# Editing a nanobody against a Mor transcription activator domain-containing protein

Our target is a Mor transcription activator domain-containing protein from Eubacteriales.

Here is its sequence, possibly a single domain: MSYIRAEEVLPQKLLEEIQQYVHGKAIYIPVSEKQEWGSRTDAKGYYQRRNLTIYTEYCNGYTSNELVKKYALSEKSIQRIIRTVKNGVSDNAN

And here is the starting nanobody, numbered sequentially: DVQLVESGGGLVQPGGSLRLSCAASESIASILNMAWYRQGPGEQRELVAVILNDGIAAYADSVKGRFTISRDNAKNMVYLLMSNLRPEDTAVYYCNRLNGSPWGQGTQVTVSS

A model of the two together, with the target as the first chain:
């Protein structure tokens, strides 16, 4: 199982705050006690569904800049999400 | 090459339902993203719904709550259940993998007011 890219799931401003403490490394984020039921079991599914939605909106006329604002992600993250969803088979065909 | 054949379209009244089917010529189990698109008269093609091989799905705002995409990897089928149909849903509907080619003939859905 690949790690989740922080820039694809965290708001850009929060990521920048995290980078003041740690960057360029993989970190483990433990499960929160207040989110252990229901919402935590859907976290991976939530981001997968969000990313499919981003791609769908892109295909249907949203610009990358509009998606950046709507989802509070960097342009690099939006472009990577679009590419990864679009080319899921080709990324696996390395 | 995966060949895809759409079927199940027809003429329906507003508020009606249809189930579209997409038959694949080979296994789709390894294809991560399958999708339904539609193109109405004089319109650009719209991505209507997309589904991962584990069942996670997303929908265009225009059909959310009315359409359900599903897939049966064992039967090499993708489906689109359309409910509460509206005249603006009139289009030729196409099945494909994301970034897939070529396009099939599609199946016509006509919702007459």
């Amino acid at each position: 199982m690949s790690y989740i890219r922080a820039e694809e799931v965290l708001p850009q401003k929060l990521l920048e705050e995290i980078q003041q403490y740690v960057h360029g490394k993989a970190i483990y984020i433990p499960v929160s006690e207040k989110q252990e039921w229901g919402s935590r079991t859907d976290a991976k599914g939530y981001y997968q569904r969000r990313n499919l939605t981003i791609y769908t909106e892109y295909c249907n006329g949203y610009t990358s800049n509009e998606l950046v604002k709507k989802y509070a992600l960097s342009e690099k993250s939006i472009q990577r999400i679009i590419r990864t969803v679009k080319n899921g088979v080709s990324d696996n065909a390395n | 090459d995966v060949q895809l054949v759409e079927s199940g379209g027809g003429l329906v009244q507003p508020g009606g339902s249809l189930r579209l089917s997409c038959a694949a010529s080979e296994s789709i189990a390894s294809i991560l993203n399958m999708a339904w698109y539609r193109q109405g008269p004089g319109e650009q093609r719209e991505l209507v719904a997309v589904i991962l091989n584990d069942g996670i799905a997303a929908y265009a705002d225009s059909v959310k709550g009315r359409f359900t995409i599903s897939r049966d990897n064992a039967k090499n089928m993708v489906y689109l259940l359309m409910s509460n149909l509206r005249p603006e849903d009139t289009a030729v509907y196409y099945c494909n993998r994301l970034n897939g080619s070529p396009w099939g003939q599609g199946t016509q859905v006509t919702v007459s007011s």

Plausible as they may look, all the structures and binding effects that follow are computed, not measured.

## V50F/D54S

We begin with two edits in CDR2, V50F/D54S, and predicted affinity falls. The binder's Val50 rests against target Leu52, and the larger Phe50 also reaches target Tyr55. Binder Asp54 only grazes target Gln48, while Ser54 has no lasting partner.

Now look at the neighbours. Binder Asn33 gains a hydrogen bond to the backbone of target Val89, but binder Ile56 comes away from target Gln48 and Arg49, and binder Ala58 from target Thr53. Perhaps the ring wedges CDR2 off the target helix, though this mutant cannot separate the two edits. We keep the starting design.

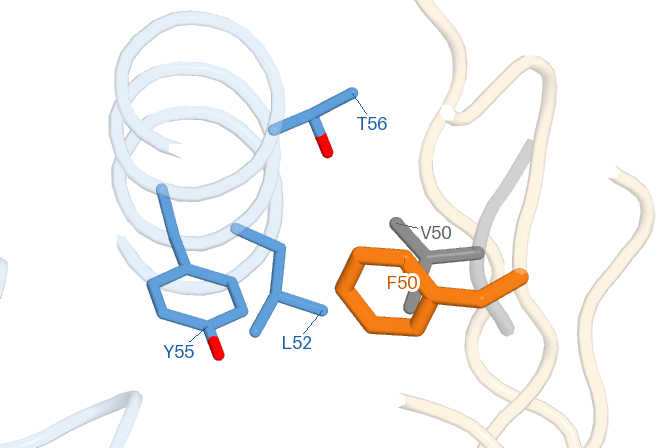
V50F beside target Leu52, Tyr55 and Thr56, with the old side chain in gray, the new one in orange and target residues in blue. These views use one predicted model apiece and draw its polar contacts as dashes; the discussion ignores those that don't recur across predictions.

## A58M

With A58M, the modelled interaction gets much weaker. Ala58, in the binder's CDR2, sets its methyl group against target Leu52 and Thr53. With methionine there, the nanobody cannot be placed reliably, so we have no new contacts to read. A reasonable guess is that the helix lies too close for a long side chain.

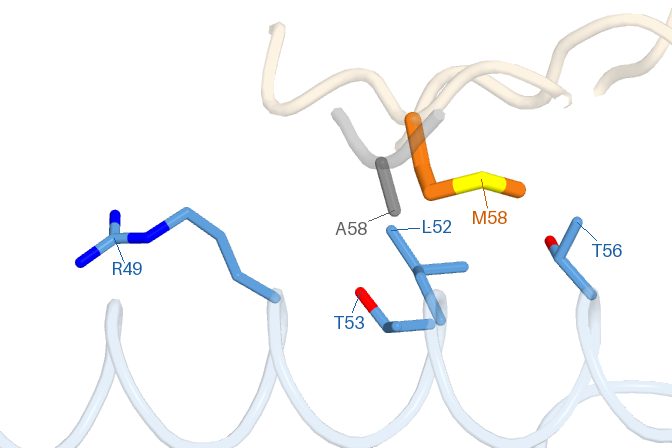
A58M with target Arg49, Leu52, Thr53 and Thr56.

## L32F

Let's move to CDR1, where the L32F mutant is predicted to bind more weakly. Binder Leu32 just brushes target Gly88 and Val89, and Phe32 makes no consistent contact. The added hydrophobic surface apparently finds nothing to cover, although so faint a lost contact explains little.

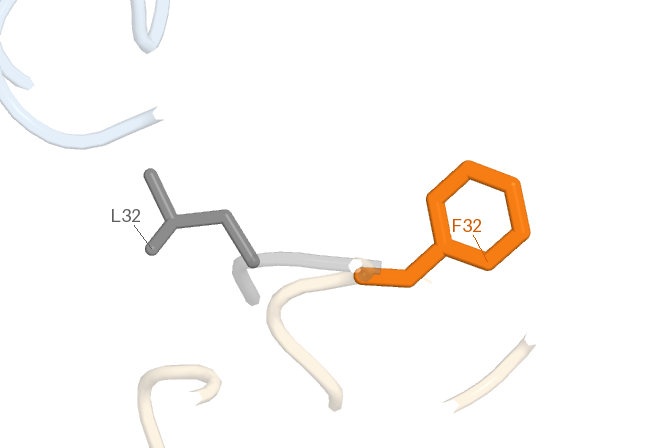
L32F, with the old binder laid onto the new pose and no target residue near enough to draw.

## L98F

In CDR3 we try L98F, and computed binding goes down. The binder's Leu98 lies against target Tyr55. You might expect one aromatic ring to pair well with another, but the mutant has no dependable binding pose. The broad, rigid ring may fit this spot less well than an aliphatic side chain.

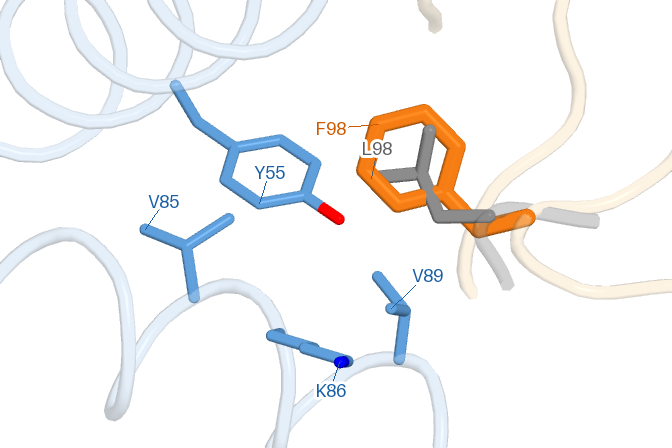
L98F among target Tyr55, Val85, Lys86 and Val89.

## N99L

One residue along, N99L leaves predicted affinity about where it was. Binder Asn99 leans on target Lys86, and leucine keeps that contact while extending to target Asn87. So the amide seems dispensable, and touching more of the target brings no clear gain. Asn99 stays.

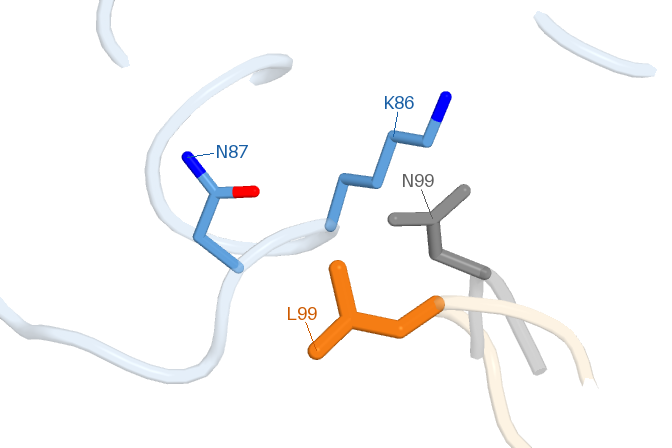
N99L next to target Lys86 and Asn87.

## R97Y

Predicted affinity is lower for R97Y, also in CDR3. Binder Arg97 has no regular partner on the target, and the mutant's placement is uncertain, so contacts don't explain this one. The arginine might help shape its own loop, but that is speculation.

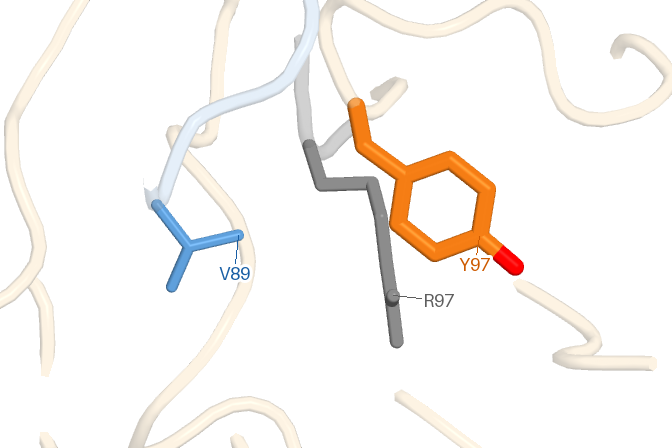
R97Y shown with target Val89.

## A58L

Back in CDR2, A58L sends computed binding sharply down. Where the binder's alanine fits against target Leu52 and Thr53, leucine leaves us without a trustworthy pose. Flexible methionine and branched leucine now give the same result, which suggests that room matters more here than added hydrophobicity.

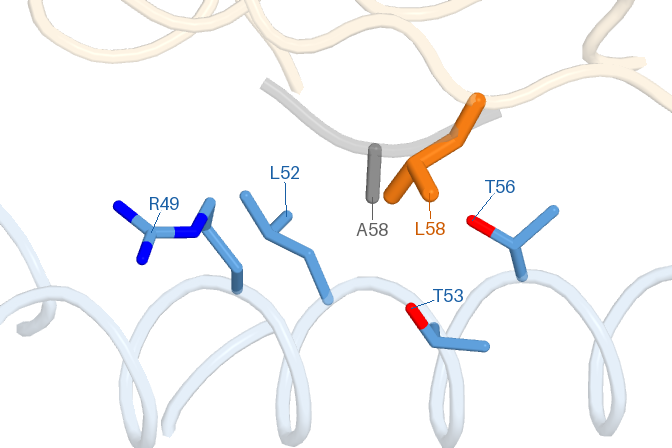
A58L facing target Arg49, Leu52, Thr53 and Thr56.

## L52T

Staying in CDR2, we make L52T, and predicted affinity rises. Mind the numbers here, because the binder's Leu52 touches the target's own Leu52. Threonine preserves that contact with a shorter side chain, and nearby the backbone of binder Ala57 gains a hydrogen bond to target Arg49.

The benefit may therefore be indirect, with a smaller residue letting the loop settle against the helix. This mutant becomes the best design so far, and we carry Thr52 forward.

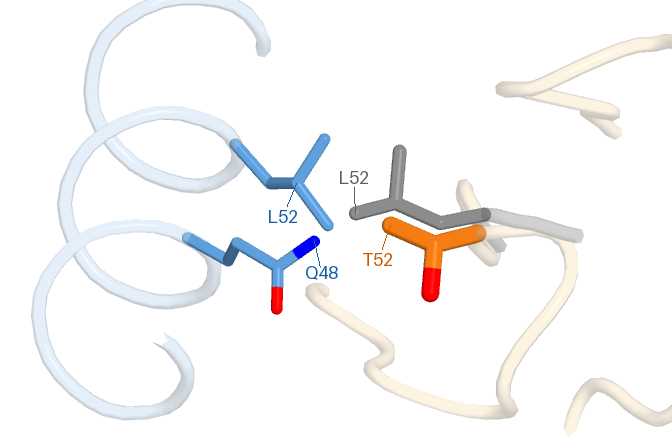
L52T on the binder, beside target Gln48 and Leu52.

## T52Y

At the same position, T52Y makes the modelled interaction far weaker. Binder Thr52 touches target Leu52, whereas tyrosine touches target Gln48 as well. The contacts alone don't account for the drop, but the order of preference is suggestive: threonine, then leucine, then tyrosine. Bulk appears to be costly here.

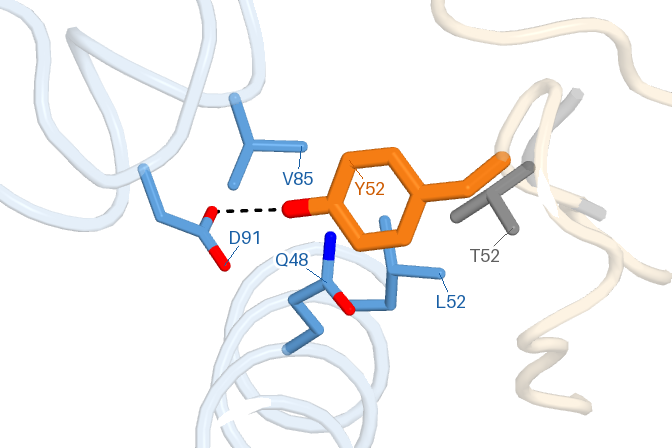
T52Y with target Gln48, Leu52, Val85 and Asp91.

## I56P

What about I56P, further along CDR2? Predicted affinity falls steeply. Binder Ile56 lies across target Gln48 and Arg49, polar residues whose carbon stems can support a hydrophobic side chain. Proline retains only the Gln48 contact, and the backbone hydrogen bond from binder Ala57 to target Arg49 disappears. Its ring probably both shortens the reach and constrains the neighbouring backbone.

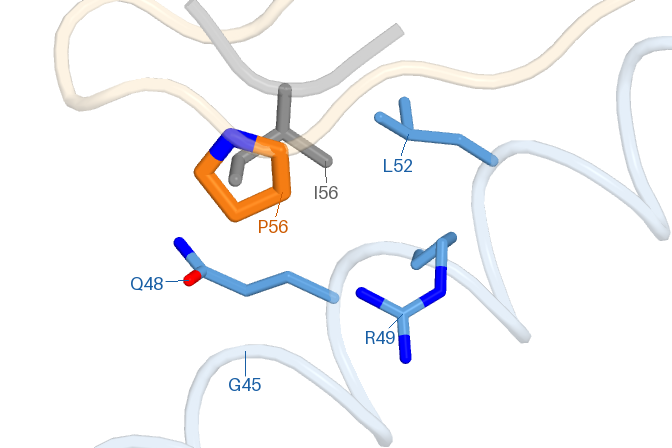
I56P against target Gly45, Gln48, Arg49 and Leu52.

## L32Q/L98V

Next we edit CDR1 and CDR3 together with L32Q/L98V, and the mutant is predicted to bind more tightly. In the best design so far, binder Leu32 sits against target Gly88, and glutamine does the same. Binder Leu98 contacts target Tyr55 and Val85, while valine holds on to Tyr55 and trades Val85 for Lys86.

Polar glutamine may suit a place beside a target loop, and compact valine may nestle better between the tyrosine ring and the lysine's stem. We can't assign the gain to either edit alone. Both join Thr52 in the best design so far.

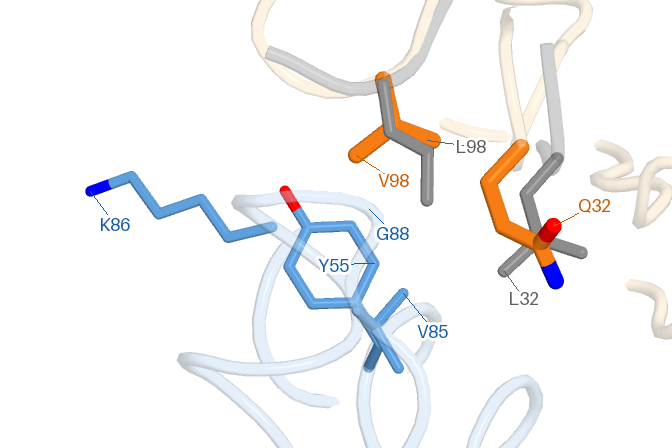
L98V and L32Q with target Tyr55, Val85, Lys86 and Gly88.

## A57S/V98P

For A57S/V98P, in CDR2 and CDR3, computed binding goes down. Binder Ser57 makes the same backbone hydrogen bond to target Arg49 as alanine, and binder Pro98 meets target Tyr55 and Lys86 just as valine does. The unchanged partners offer no explanation. Proline could strain CDR3, but serine could also be responsible.

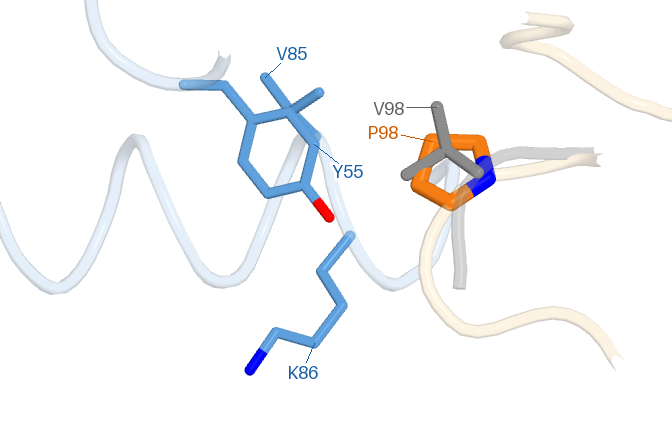
V98P near target Tyr55, Val85 and Lys86.

## T52Y alongside Gln32 and Val98

We return to T52Y, now with Gln32 and Val98 in the binder, and predicted affinity is much lower. Tyrosine again adds target Gln48 to threonine's contact with target Leu52, and this time binder Asp54 also forms a hydrogen bond to Gln48. Even that does not compensate. Seeing the loss in both backgrounds supports the idea that this position prefers a compact residue.

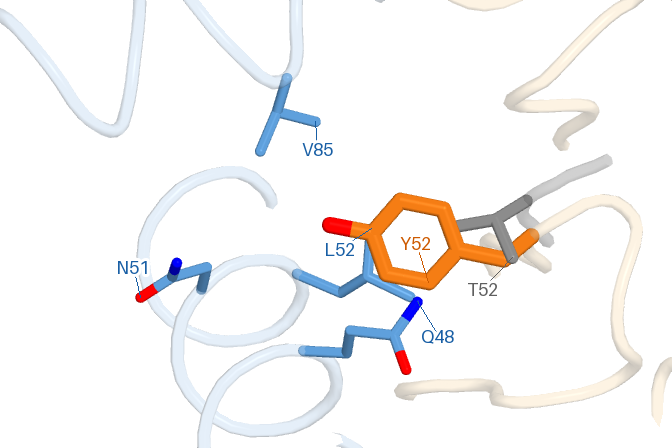
T52Y amid target Gln48, Asn51, Leu52 and Val85.

## D54Y/Y59W

The modelled interaction gets weaker with D54Y/Y59W, which enlarges two CDR2 residues. Before and after, binder position 54 only skims target Gln48, and binder position 59 only skims target Thr56. The bigger rings gain no real packing, and the contacts don't tell us which edit carries the cost, or why.

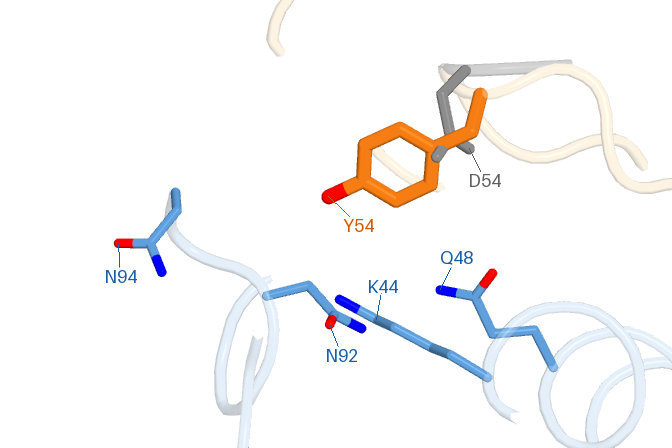
D54Y with target Lys44, Gln48, Asn92 and Asn94.

## D54S

Taken alone, D54S leaves computed binding essentially unchanged. Aspartate and serine both make only glancing contact with target Gln48, so the binder's negative charge here seems to matter little. We keep Asp54.

Think back to V50F/D54S. This result points to Phe50 as the likelier cause of that loss, although the binder has since changed elsewhere.

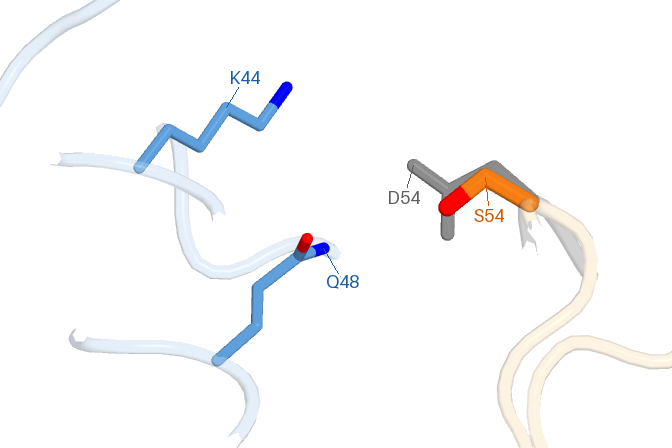
D54S beside target Lys44 and Gln48.

## N99Y

In CDR3, the N99Y mutant is predicted to bind far more weakly. Binder Asn99 rests on target Lys86, but with tyrosine no convincing arrangement of the complex emerges. Since leucine is tolerated here in the starting design, the trouble may be the ring's width and rigidity.

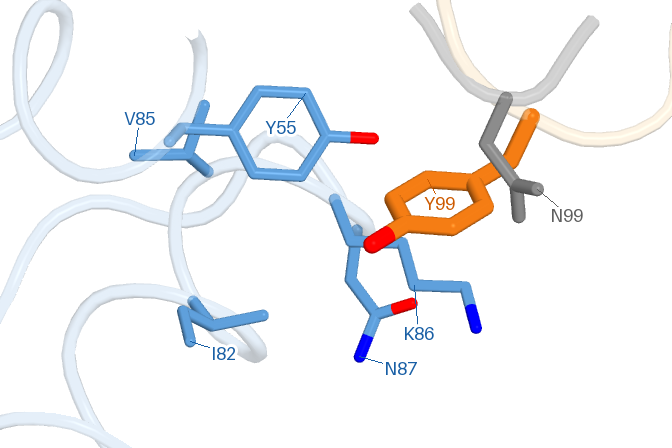
N99Y laid onto the earlier design's pose, with target Tyr55, Ile82, Val85, Lys86 and Asn87.

## N99R

With N99R, predicted affinity holds roughly steady. In place of asparagine's packing against target Lys86, binder Arg99 makes a hydrogen bond to it, backbone to backbone, which does not use arginine's charge. A long side chain seems acceptable here if it can bend. With no clear gain, Asn99 remains.

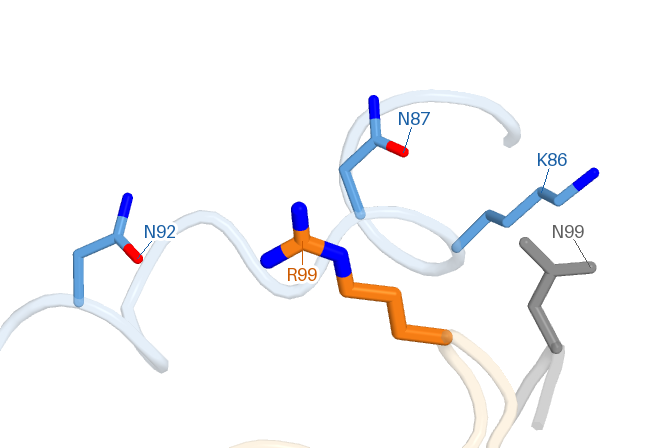
N99R near target Lys86, Asn87 and Asn92.

## A57P

We make A57P in CDR2, and predicted affinity falls. The backbone of binder Ala57 hydrogen-bonds to target Arg49, while proline loses that bond and only lightly touches target Arg49 and Leu52. Serine, you'll recall, preserves the bond. Proline's restricted geometry probably turns the backbone away from its partner.

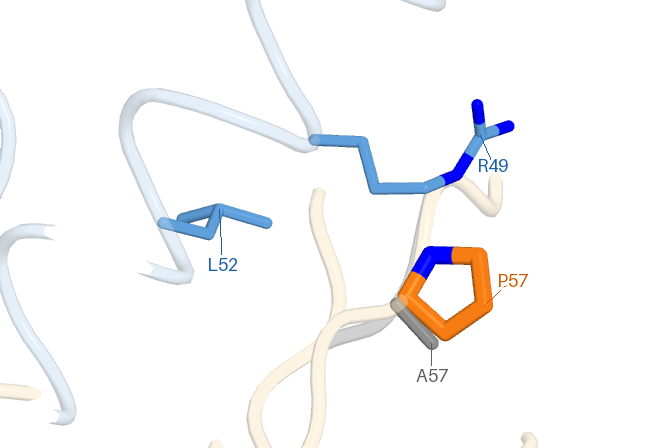
A57P with target Arg49 and Leu52.

## V50Y

Computed binding goes down a long way with V50Y. Binder Val50 makes a simple hydrophobic contact with target Leu52, and the tyrosine mutant cannot be positioned with any certainty. Together with the earlier mutant containing Phe50, this suggests there is too little room for an aromatic ring.

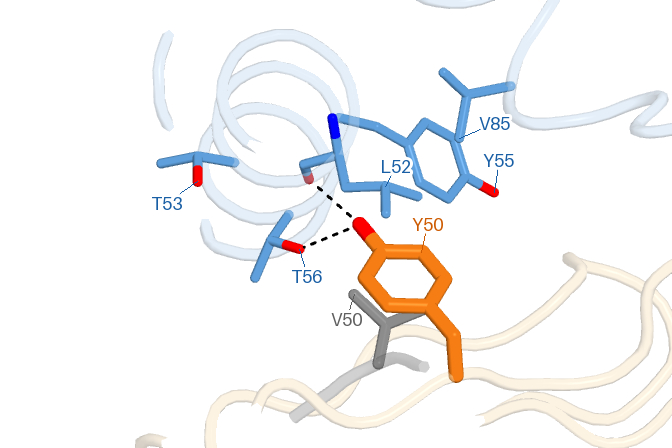
V50Y among target Leu52, Thr53, Tyr55, Thr56 and Val85.

## L32Q/L52T/L98V and what the target wants

The best design overall carries L32Q/L52T/L98V. Its predicted affinity is much higher than the starting nanobody's, though we can place only moderate confidence in its modelled interface.

Here is its sequence: DVQLVESGGGLVQPGGSLRLSCAASESIASIQNMAWYRQGPGEQRELVAVITNDGIAAYADSVKGRFTISRDNAKNMVYLLMSNLRPEDTAVYYCNRVNGSPWGQGTQVTVSS

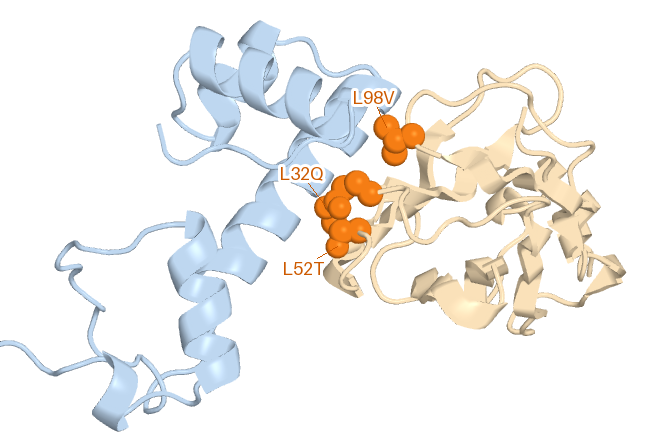
The whole final complex, with the target in pale blue, the binder in pale orange and the side chains changed by L32Q/L52T/L98V as orange spheres.

So what do the predictions favor? First, they favor a close fit of CDR2 along the target helix. Binder Val50, Thr52 and Ala58 gather around target Leu52, and each appears to need a compact side chain. Binder Ile56 supplies aliphatic packing against target Gln48 and Arg49, while position 57 needs a backbone able to hydrogen-bond to that arginine.

Second, they favor a modest aliphatic residue at binder position 98, against target Tyr55 and Lys86. Valine does well there when paired with binder Gln32 beside target Gly88. Binder position 99 accepts asparagine, leucine or arginine, and position 54 accepts aspartate or serine.

Some contacts go untested. Binder Leu47, in the framework, lies against target Tyr55, Thr56 and Cys59, and its backbone hydrogen-bonds to target Asn60. Binder Asn33 hydrogen-bonds to the backbone of target Val85. Both look worth preserving. Binder Asp61 sits near the like-charged target Glu57, and we don't know whether removing that charge would help.

Finally, the predictions argue against aromatic rings at binder positions 32, 50, 52, 97, 98 and 99, against long side chains at 58, and against proline at 56 or 57. Against this target, they favor compact side chains that leave the binder's backbone free to meet the helix.